A small binder against a plant PB1 domain

A phenylalanine sits on a helix of our target, with an arginine about a turn away and a strand running nearby. The target is a PB1 domain-containing protein from Pentapetalae, possibly just one domain of it.

Here is the target sequence: MEVKAIEVKKIIAICQSGGEFVTNKDGSLSYSGGEAFAIDIDQHTQLNDFKSEIAEMFDFSVDNMIIKYFLPGNKKTLITISKDKDLQRMVNFLGDSVTVDVFIMPEEAAARNVSNMPASRAGRLCRKQ

Here is the starting binder, a miniprotein of 63 residues: SNEFERIAEKIDDIADFFEHVVENAEGYNREDVKEFARKFFGLDSPRFDKVLDRIFDEVEARQ

The predicted pose of the binder on its target:
């Protein structure tokens, strides 16, 4: 896949906050409520720059910001971005997709999200937080 | 031979990916994660299932 060989892969991050995850019958998650802003990112975007844009849009503190996205495919594996490499991985995992849903929450709300994970679809939980 | 070398090159990247999921996902189903890896790394054949499980086992053992 050398075709477009583009140095920059443009992605629109649909950044969402203030809502709640809702567990569907099949074990997948939907995000209900809250607000959303679109932020442009690419494979070179640094995490702190991304956080700064989010903080500006949502009037959030950068220090307590937790950022999550779904591993593409099935809305079941919710991954936390905690460093630059993680953001690069997200962009890479999107393949040809031009948008990604990203969920922004304070650290305390992120802990609540774990408790809402349906047990019936968890083949194995890695560890307690 | 090219295919074997391609797979060998991917083993480290696959292990890195599994480690990333194990460390940063709130919870995961191994089969869902393996399915993504098969598609993303171009290993969408039943013959890779055992090697993916072995890599996953090694990653989980390190945690």
């Amino acid at each position: 896949m050398e075709v477009k060989a583009i140095e920059v892969k443009k992605i629109i991050a649909i950044c969402q906050s203030g809502g709640e995850f809702v567990t569907n019958k099949d074990g997948s998650l939907s995000y209900s409520g809250g607000e959303a802003f679109a932020i442009d990112i690419d494979q070179h975007t640094q995490l702190n720059d991304f956080k700064s844009e989010i903080a500006e849009m949502f009037d959030f503190s950068v220090d307590n910001m937790i950022i999550k996205y779904f591993l593409p495919g099935n809305k079941k594996t919710l991954i936390t971005i905690s460093k630059d490499k993680d953001l690069q991985r997200m962009v890479n995992f999107l393949g040809d997709s031009v948008t990604v849903d990203v969920f922004i929450m304070p650290e305390e709300a992120a802990a609540r999200n774990v408790s809402n994970m349906p047990a019936s679809r968890a083949g194995r939980l890695c560890r307690k937080q | 031979s090219n295919e074997f070398e391609r797979i060998a090159e991917k083993i480290d990247d696959i292990a890195d990916f599994f480690e990333h999921v194990v460390e940063n996902a709130e919870g995961y189903n191994r089969e869902d994660v393996k399915e993504f890896a098969r598609k993303f790394f171009g290993l969408d054949s039943p013959r890779f299932d055992k090697v993916l499980d072995r890599i996953f086992d090694e990653v989980e053992a390190r945690q």

Every structure and outcome here is a model prediction, and experiments might tell a different story. Each step makes substitutions in the binder and is judged against the running best, initially the starting design.

We begin with N24L, A25I and E26I. Binder Asn24 and Glu26 make backbone hydrogen bonds with target Thr80 and Leu78, Glu26 forms a salt bridge with target Lys68, and Ala25 grazes the same strand as Leu78. For this variant, the interface is predicted to bind far worse. The binder can no longer be placed reliably. Three hydrophobic side chains may disturb the turn that meets the strand.

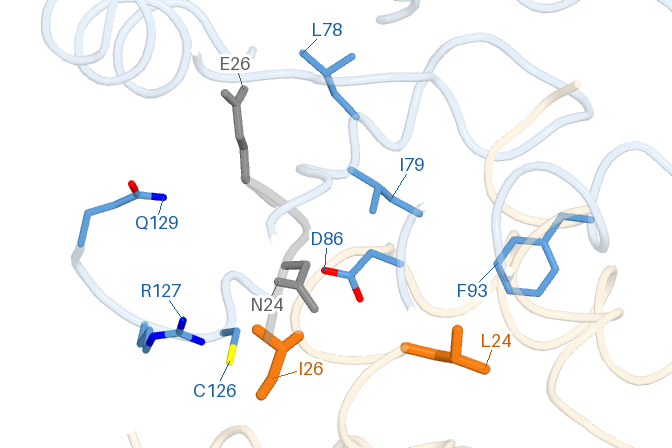
N24L and E26I, laid onto the earlier pose near target Leu78, Ile79 and Asp86, with old side chains gray, new ones orange and target residues blue. These views use one predicted model apiece and draw its polar contacts as dashes; a bond that most other predictions lack is treated as absent in the text.

Next come A25L and E26Y, again replacing the lightly touching alanine and the glutamate paired with target Lys68. In the modelled complex, these are strongly affinity-reducing changes. No dependable pose emerges, even with Asn24 retained, so the loop may tolerate bulk poorly or miss its charge.

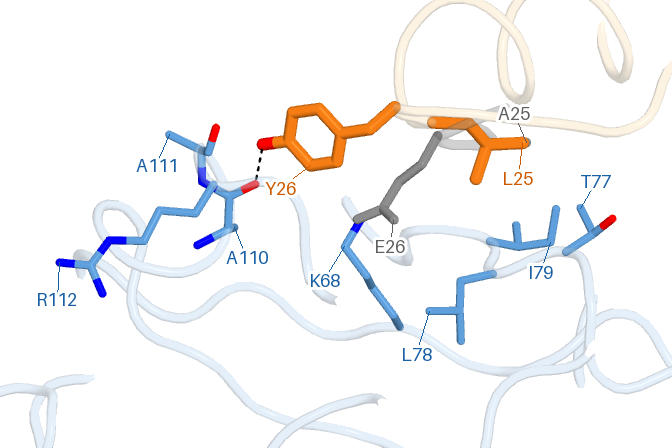
E26Y and A25L near target Lys68, Thr77, Leu78 and Ile79.

Now we try V22M and F40L. Binder Val22 has no lasting target contact, while Phe40, on the second helix, rests against target Asn92 and Phe93, our opening phenylalanine. Predicted affinity goes down sharply. Leu40 keeps Phe93 but loses Asn92, and Met22 stays out of contact. Leucine may cover this patch less well than a ring, though either substitution could be responsible.

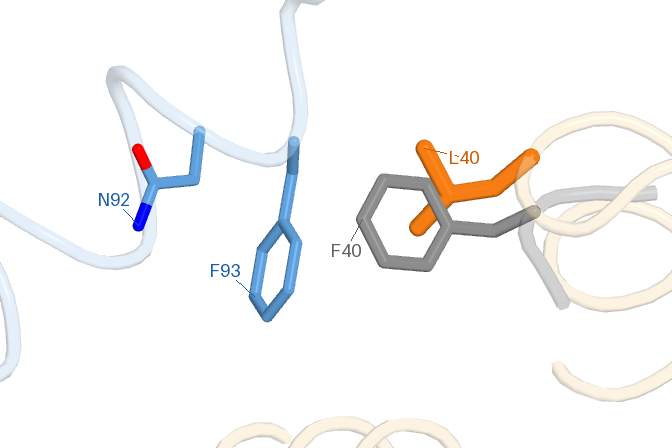
F40L beside target Asn92 and Phe93.

The next step combines V22N, A25W and F36Y. Binder Val22 is off the interface, Ala25 skims the strand, and Phe36 lies against target Leu71, Pro72 and Phe93. As a result of these substitutions, computed affinity decreases greatly. The pose shifts, with Trp25 reaching target Leu71, Thr77, Ile79 and Phe93, and Tyr36 hydrogen bonding to the Pro72 backbone. But binder Phe17 loses Leu71, and binder His20 loses Phe93. The new bulk seems to displace existing packing.

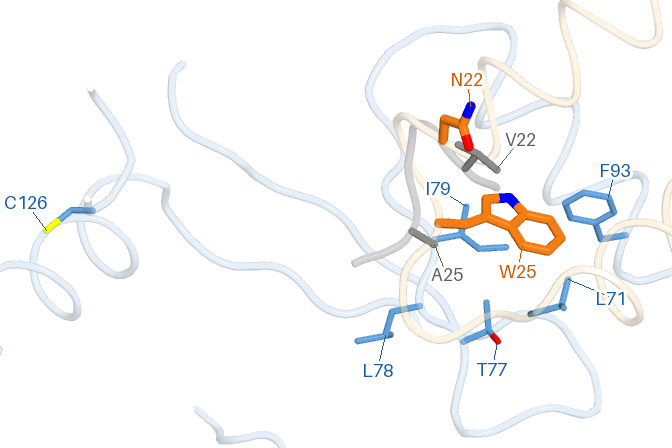
A25W and V22N, with target Leu71, Thr77, Ile79 and Phe93.

We turn to N29E in the binder's loop and F56L in its third helix, where neither original residue keeps contact with the target. For this variant, the interface is predicted to bind better. The new residues make no steady contact either, but the pose shifts: binder Asn24 gains a hydrogen bond to target Asp86, while His20 loses one to target Arg89. The benefit is presumably indirect. Both substitutions enter the running best.

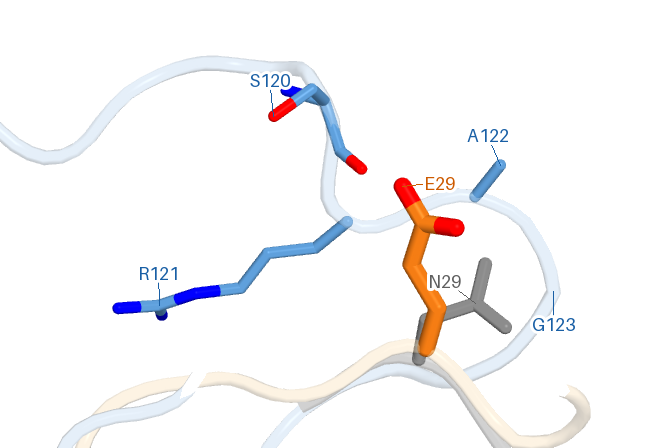
N29E, with target Ser120, Arg121, Ala122 and Gly123.

On that background come A25Y, E26Y and A61G. Binder Ala25 still brushes the strand, Glu26 now leans on target Met117, and Ala61 is off the interface. For the modelled complex, the combination is strongly affinity-reducing. The pose becomes uncertain, consistent with crowding in the loop, although glycine could also weaken the third helix.

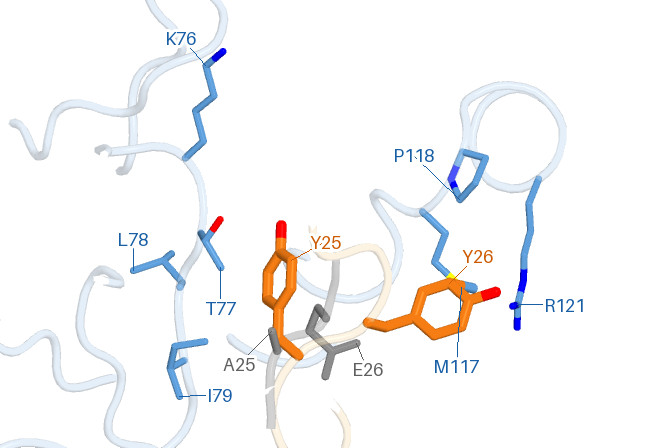
E26Y and A25Y near target Thr77, Leu78, Ile79 and Met117.

Consider E23W with F40T. Binder Glu23 just reaches target Arg89, and Phe40 covers target Asn92 and Phe93. Predicted affinity goes down steeply. Trp23 finds no stable partner, Thr40 only grazes Phe93, and the binder shifts, bringing its Phe41 against Phe93. A small polar side chain is probably a poor replacement for the ring.

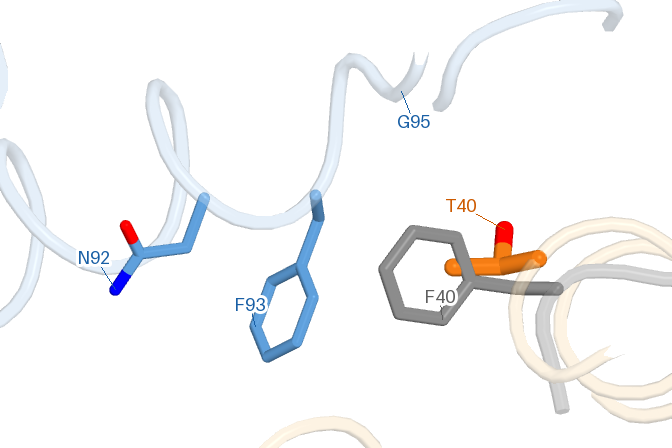
F40T beside target Asn92, Phe93 and Gly95.

Now take N24G and R47L. Binder Asn24 touches target Thr80, bonds to its backbone and hydrogen bonds to target Asp86, while Arg47 makes no lasting contact. With these substitutions, computed affinity increases. Gly24 gives up Asp86 but keeps the backbone pairing and adds another hydrogen bond to Thr80. Glycine may suit the tight geometry where the helix ends, though Leu47, still out of contact, could contribute. Both are carried forward.

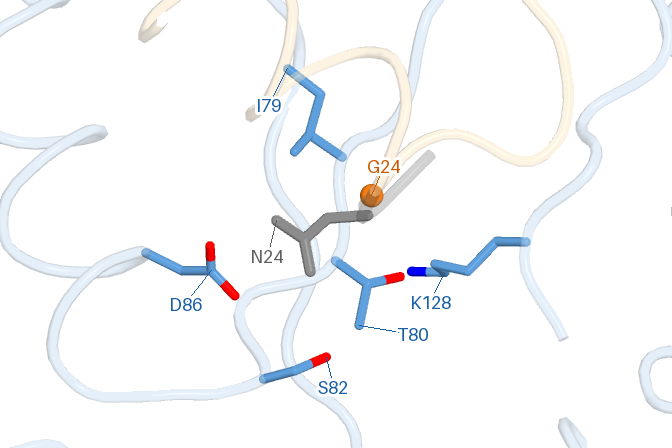
N24G near target Ile79, Thr80, Ser82 and Asp86.

Next are E19L and H20T, on the first helix. Binder Glu19 pairs with target Arg89. His20 hydrogen bonds to target Tyr69 and nestles among Tyr69, Ile79, Asp86, Arg89 and Phe93. The variant's interface is expected to bind far worse. Leu19 loses contact, Thr20 reaches only Arg89 and Phe93, and binder Glu23 loses its salt bridge to Arg89. A half-filled pocket and lost charge pairing are both plausible causes.

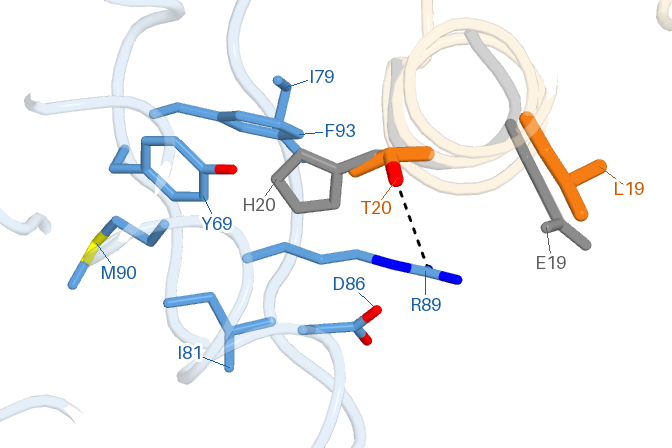
H20T and E19L, with target Tyr69, Ile79, Asp86, Arg89 and Phe93.

We move to V21I and Q63S. Binder Val21 lightly touches target Ile79, and the terminal Gln63 has no steady partner. In the modelled complex, the pair is roughly affinity-neutral. Ile21 sits more fully against Ile79, but binder Gly24 loses a hydrogen bond to target Thr80, perhaps offsetting that. Neither substitution is kept.

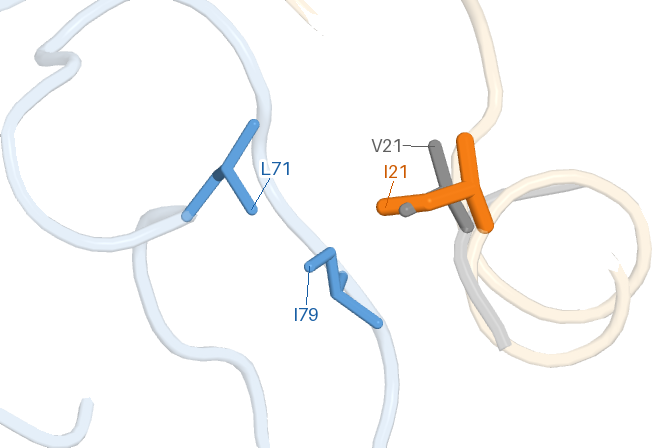
V21I beside target Leu71 and Ile79.

Then come H20R and F40Q, replacing the binder's pocket histidine and its ring on target Asn92 and Phe93. Predicted affinity drops a long way, and no reliable placement remains. Arginine would bring positive charge beside target Arg89, and glutamine would remove aromatic packing, so either could be at fault.

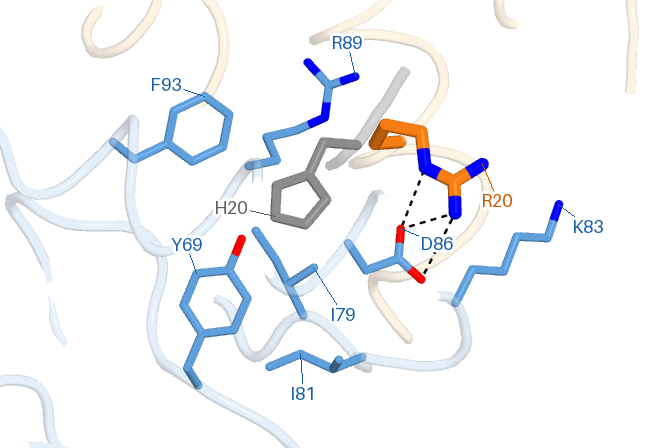
H20R among target Tyr69, Ile79, Asp86, Arg89 and Phe93.

Now we make E23H, E26L and Y28F. Binder Glu23 bridges target Lys83 and Arg89, despite lying near the like-charged Asp86. Glu26 touches target Val114, and Tyr28 brushes target Thr77 and Arg124. As a result of the three, modelled affinity decreases greatly. The pose is again unresolved, possibly because two acids are removed from a binder facing several basic residues.

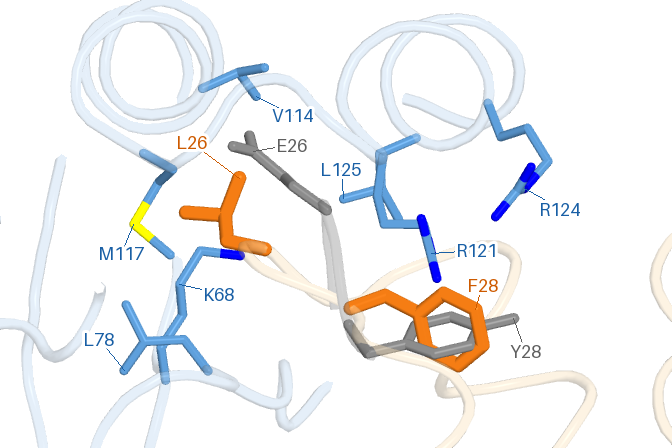
E26L and Y28F near target Lys68, Val114, Met117 and Arg124.

Next we pair G24L with G27F. Binder Gly24 hydrogen bonds to target Thr80, and Gly27 skims target Thr77. For this variant, the interface is predicted to bind worse. The binder adopts a different pose in which neither new residue holds a contact. Leucine may fit poorly where the backbone approached Thr80.

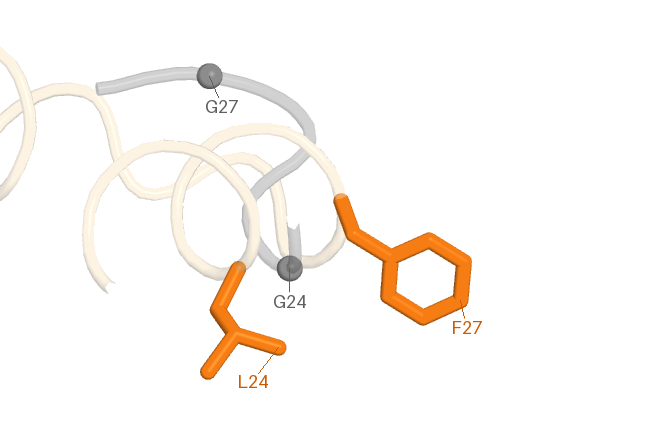
G24L and G27F, with the old binder laid onto the new pose and no target residue close enough to draw.

Take G24N and F40K, at the binder's contacts with target Thr80 and with target Asn92 and Phe93. For the complex, these are predicted to be affinity-reducing changes. Asn24 keeps the backbone pairing and regains target Asp86. Lys40 touches Phe93 and bonds to the Asn92 backbone, but lies near target Lys9. Charge repulsion and the missing ring may outweigh the new bonds.

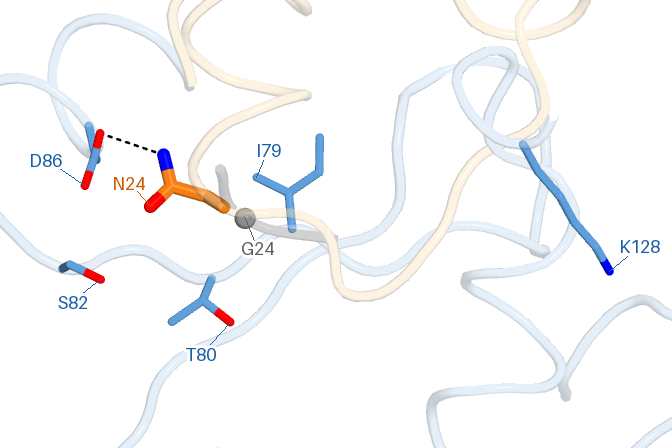
G24N near target Ile79, Thr80, Ser82 and Asp86.

We now combine D13E, F36A and L43F. Binder Asp13 and Leu43 have no steady contacts, while Phe36 rests on target Leu71, Pro72 and Phe93. Predicted affinity goes up. Glu13 hydrogen bonds to target Asn92 and touches Phe93, Ala36 retains only Leu71, and Phe43 stays off the interface. Binder Asp16 settles against target Arg89 and Phe93 while losing its salt bridge to Lys85, and Phe40 reaches target Gly95. The longer acid and the room left by alanine may improve the seating, but their effects are not separated. All three join the running best.

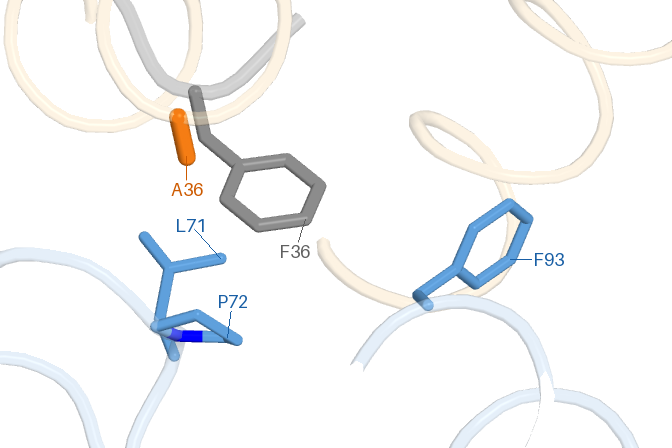
F36A beside target Leu71, Pro72 and Phe93.

Then we try G27Y and E60N. Binder Gly27 and Glu60 only graze target Thr77 and Arg127, respectively. With this pair, computed affinity essentially holds. Tyr27 lies against target Met117 and Asn60 has no lasting contact, suggesting that these peripheral contacts matter little. The running best is unchanged.

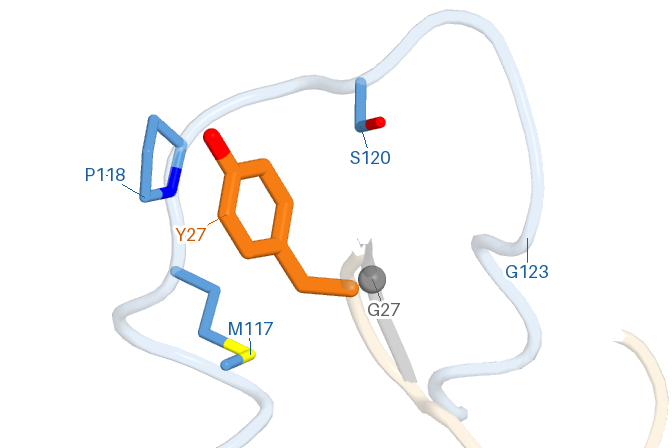
G27Y, with the old binder laid onto the new pose, near target Met117 and Pro118.

Now come G24N and Y28P. Binder Gly24 pairs with the backbone of target Thr80, and Tyr28 lies against target Arg127. The variant's interface is predicted to bind worse. Asn24 again bonds to target Asp86, but Pro28 only brushes target Thr77, and binder His20 loses its packing against target Tyr69 and Phe93. Either substitution might unsettle the histidine.

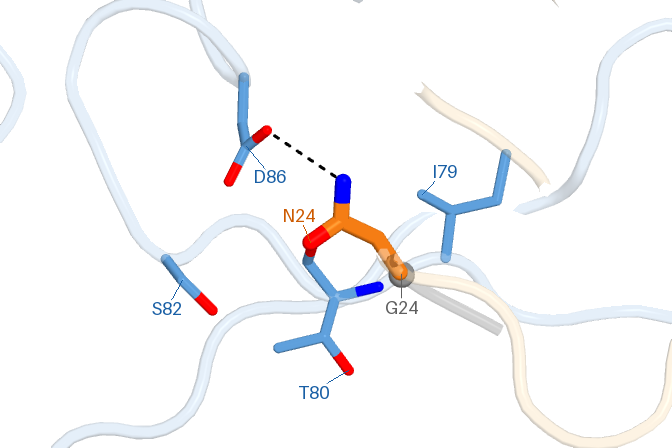
G24N beside target Ile79, Thr80, Ser82 and Asp86.

The overall best therefore carries D13E, N24G, N29E, F36A, L43F, R47L and F56L. It is predicted to bind far better than the start, with a confidently modelled interface.

Here is its sequence: SNEFERIAEKIDEIADFFEHVVEGAEGYEREDVKEAARKFFGFDSPLFDKVLDRILDEVEARQ

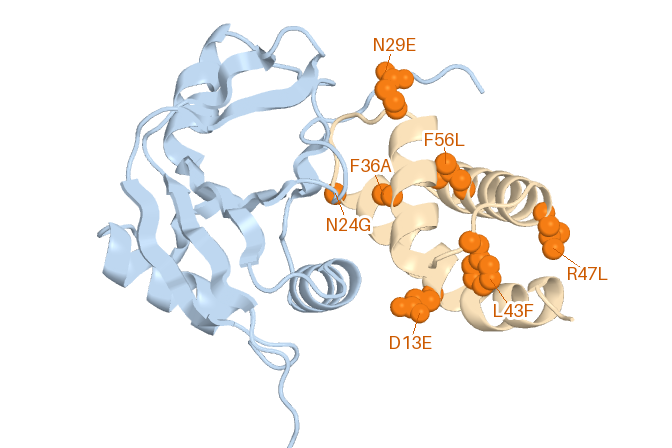
The final complex, with the target pale blue, the binder pale orange and side chains that differ from the start as orange spheres.

So what does this target want? Most evidence comes from combined substitutions, but the predictions favor surrounding target Phe93 with binder Phe17, His20 and Phe40. Histidine at 20 both fills the pocket and hydrogen bonds to target Tyr69, and every variant replacing it or Phe40 fares worse. They favor acids at binder positions 16, 19 and 23 facing target Arg89, with Glu23 also meeting Lys83, along with Glu13 reaching target Asn92 and Glu26 near target Lys68. Glycine at binder position 24 suits the backbone pairing with target Thr80, and a small alanine suffices at 36 beside target Leu71. The predictions argue against bulky hydrophobic residues at binder positions 24 through 26, positive charge at 20 or 40, and new contacts that come at the expense of the packing around target Phe93.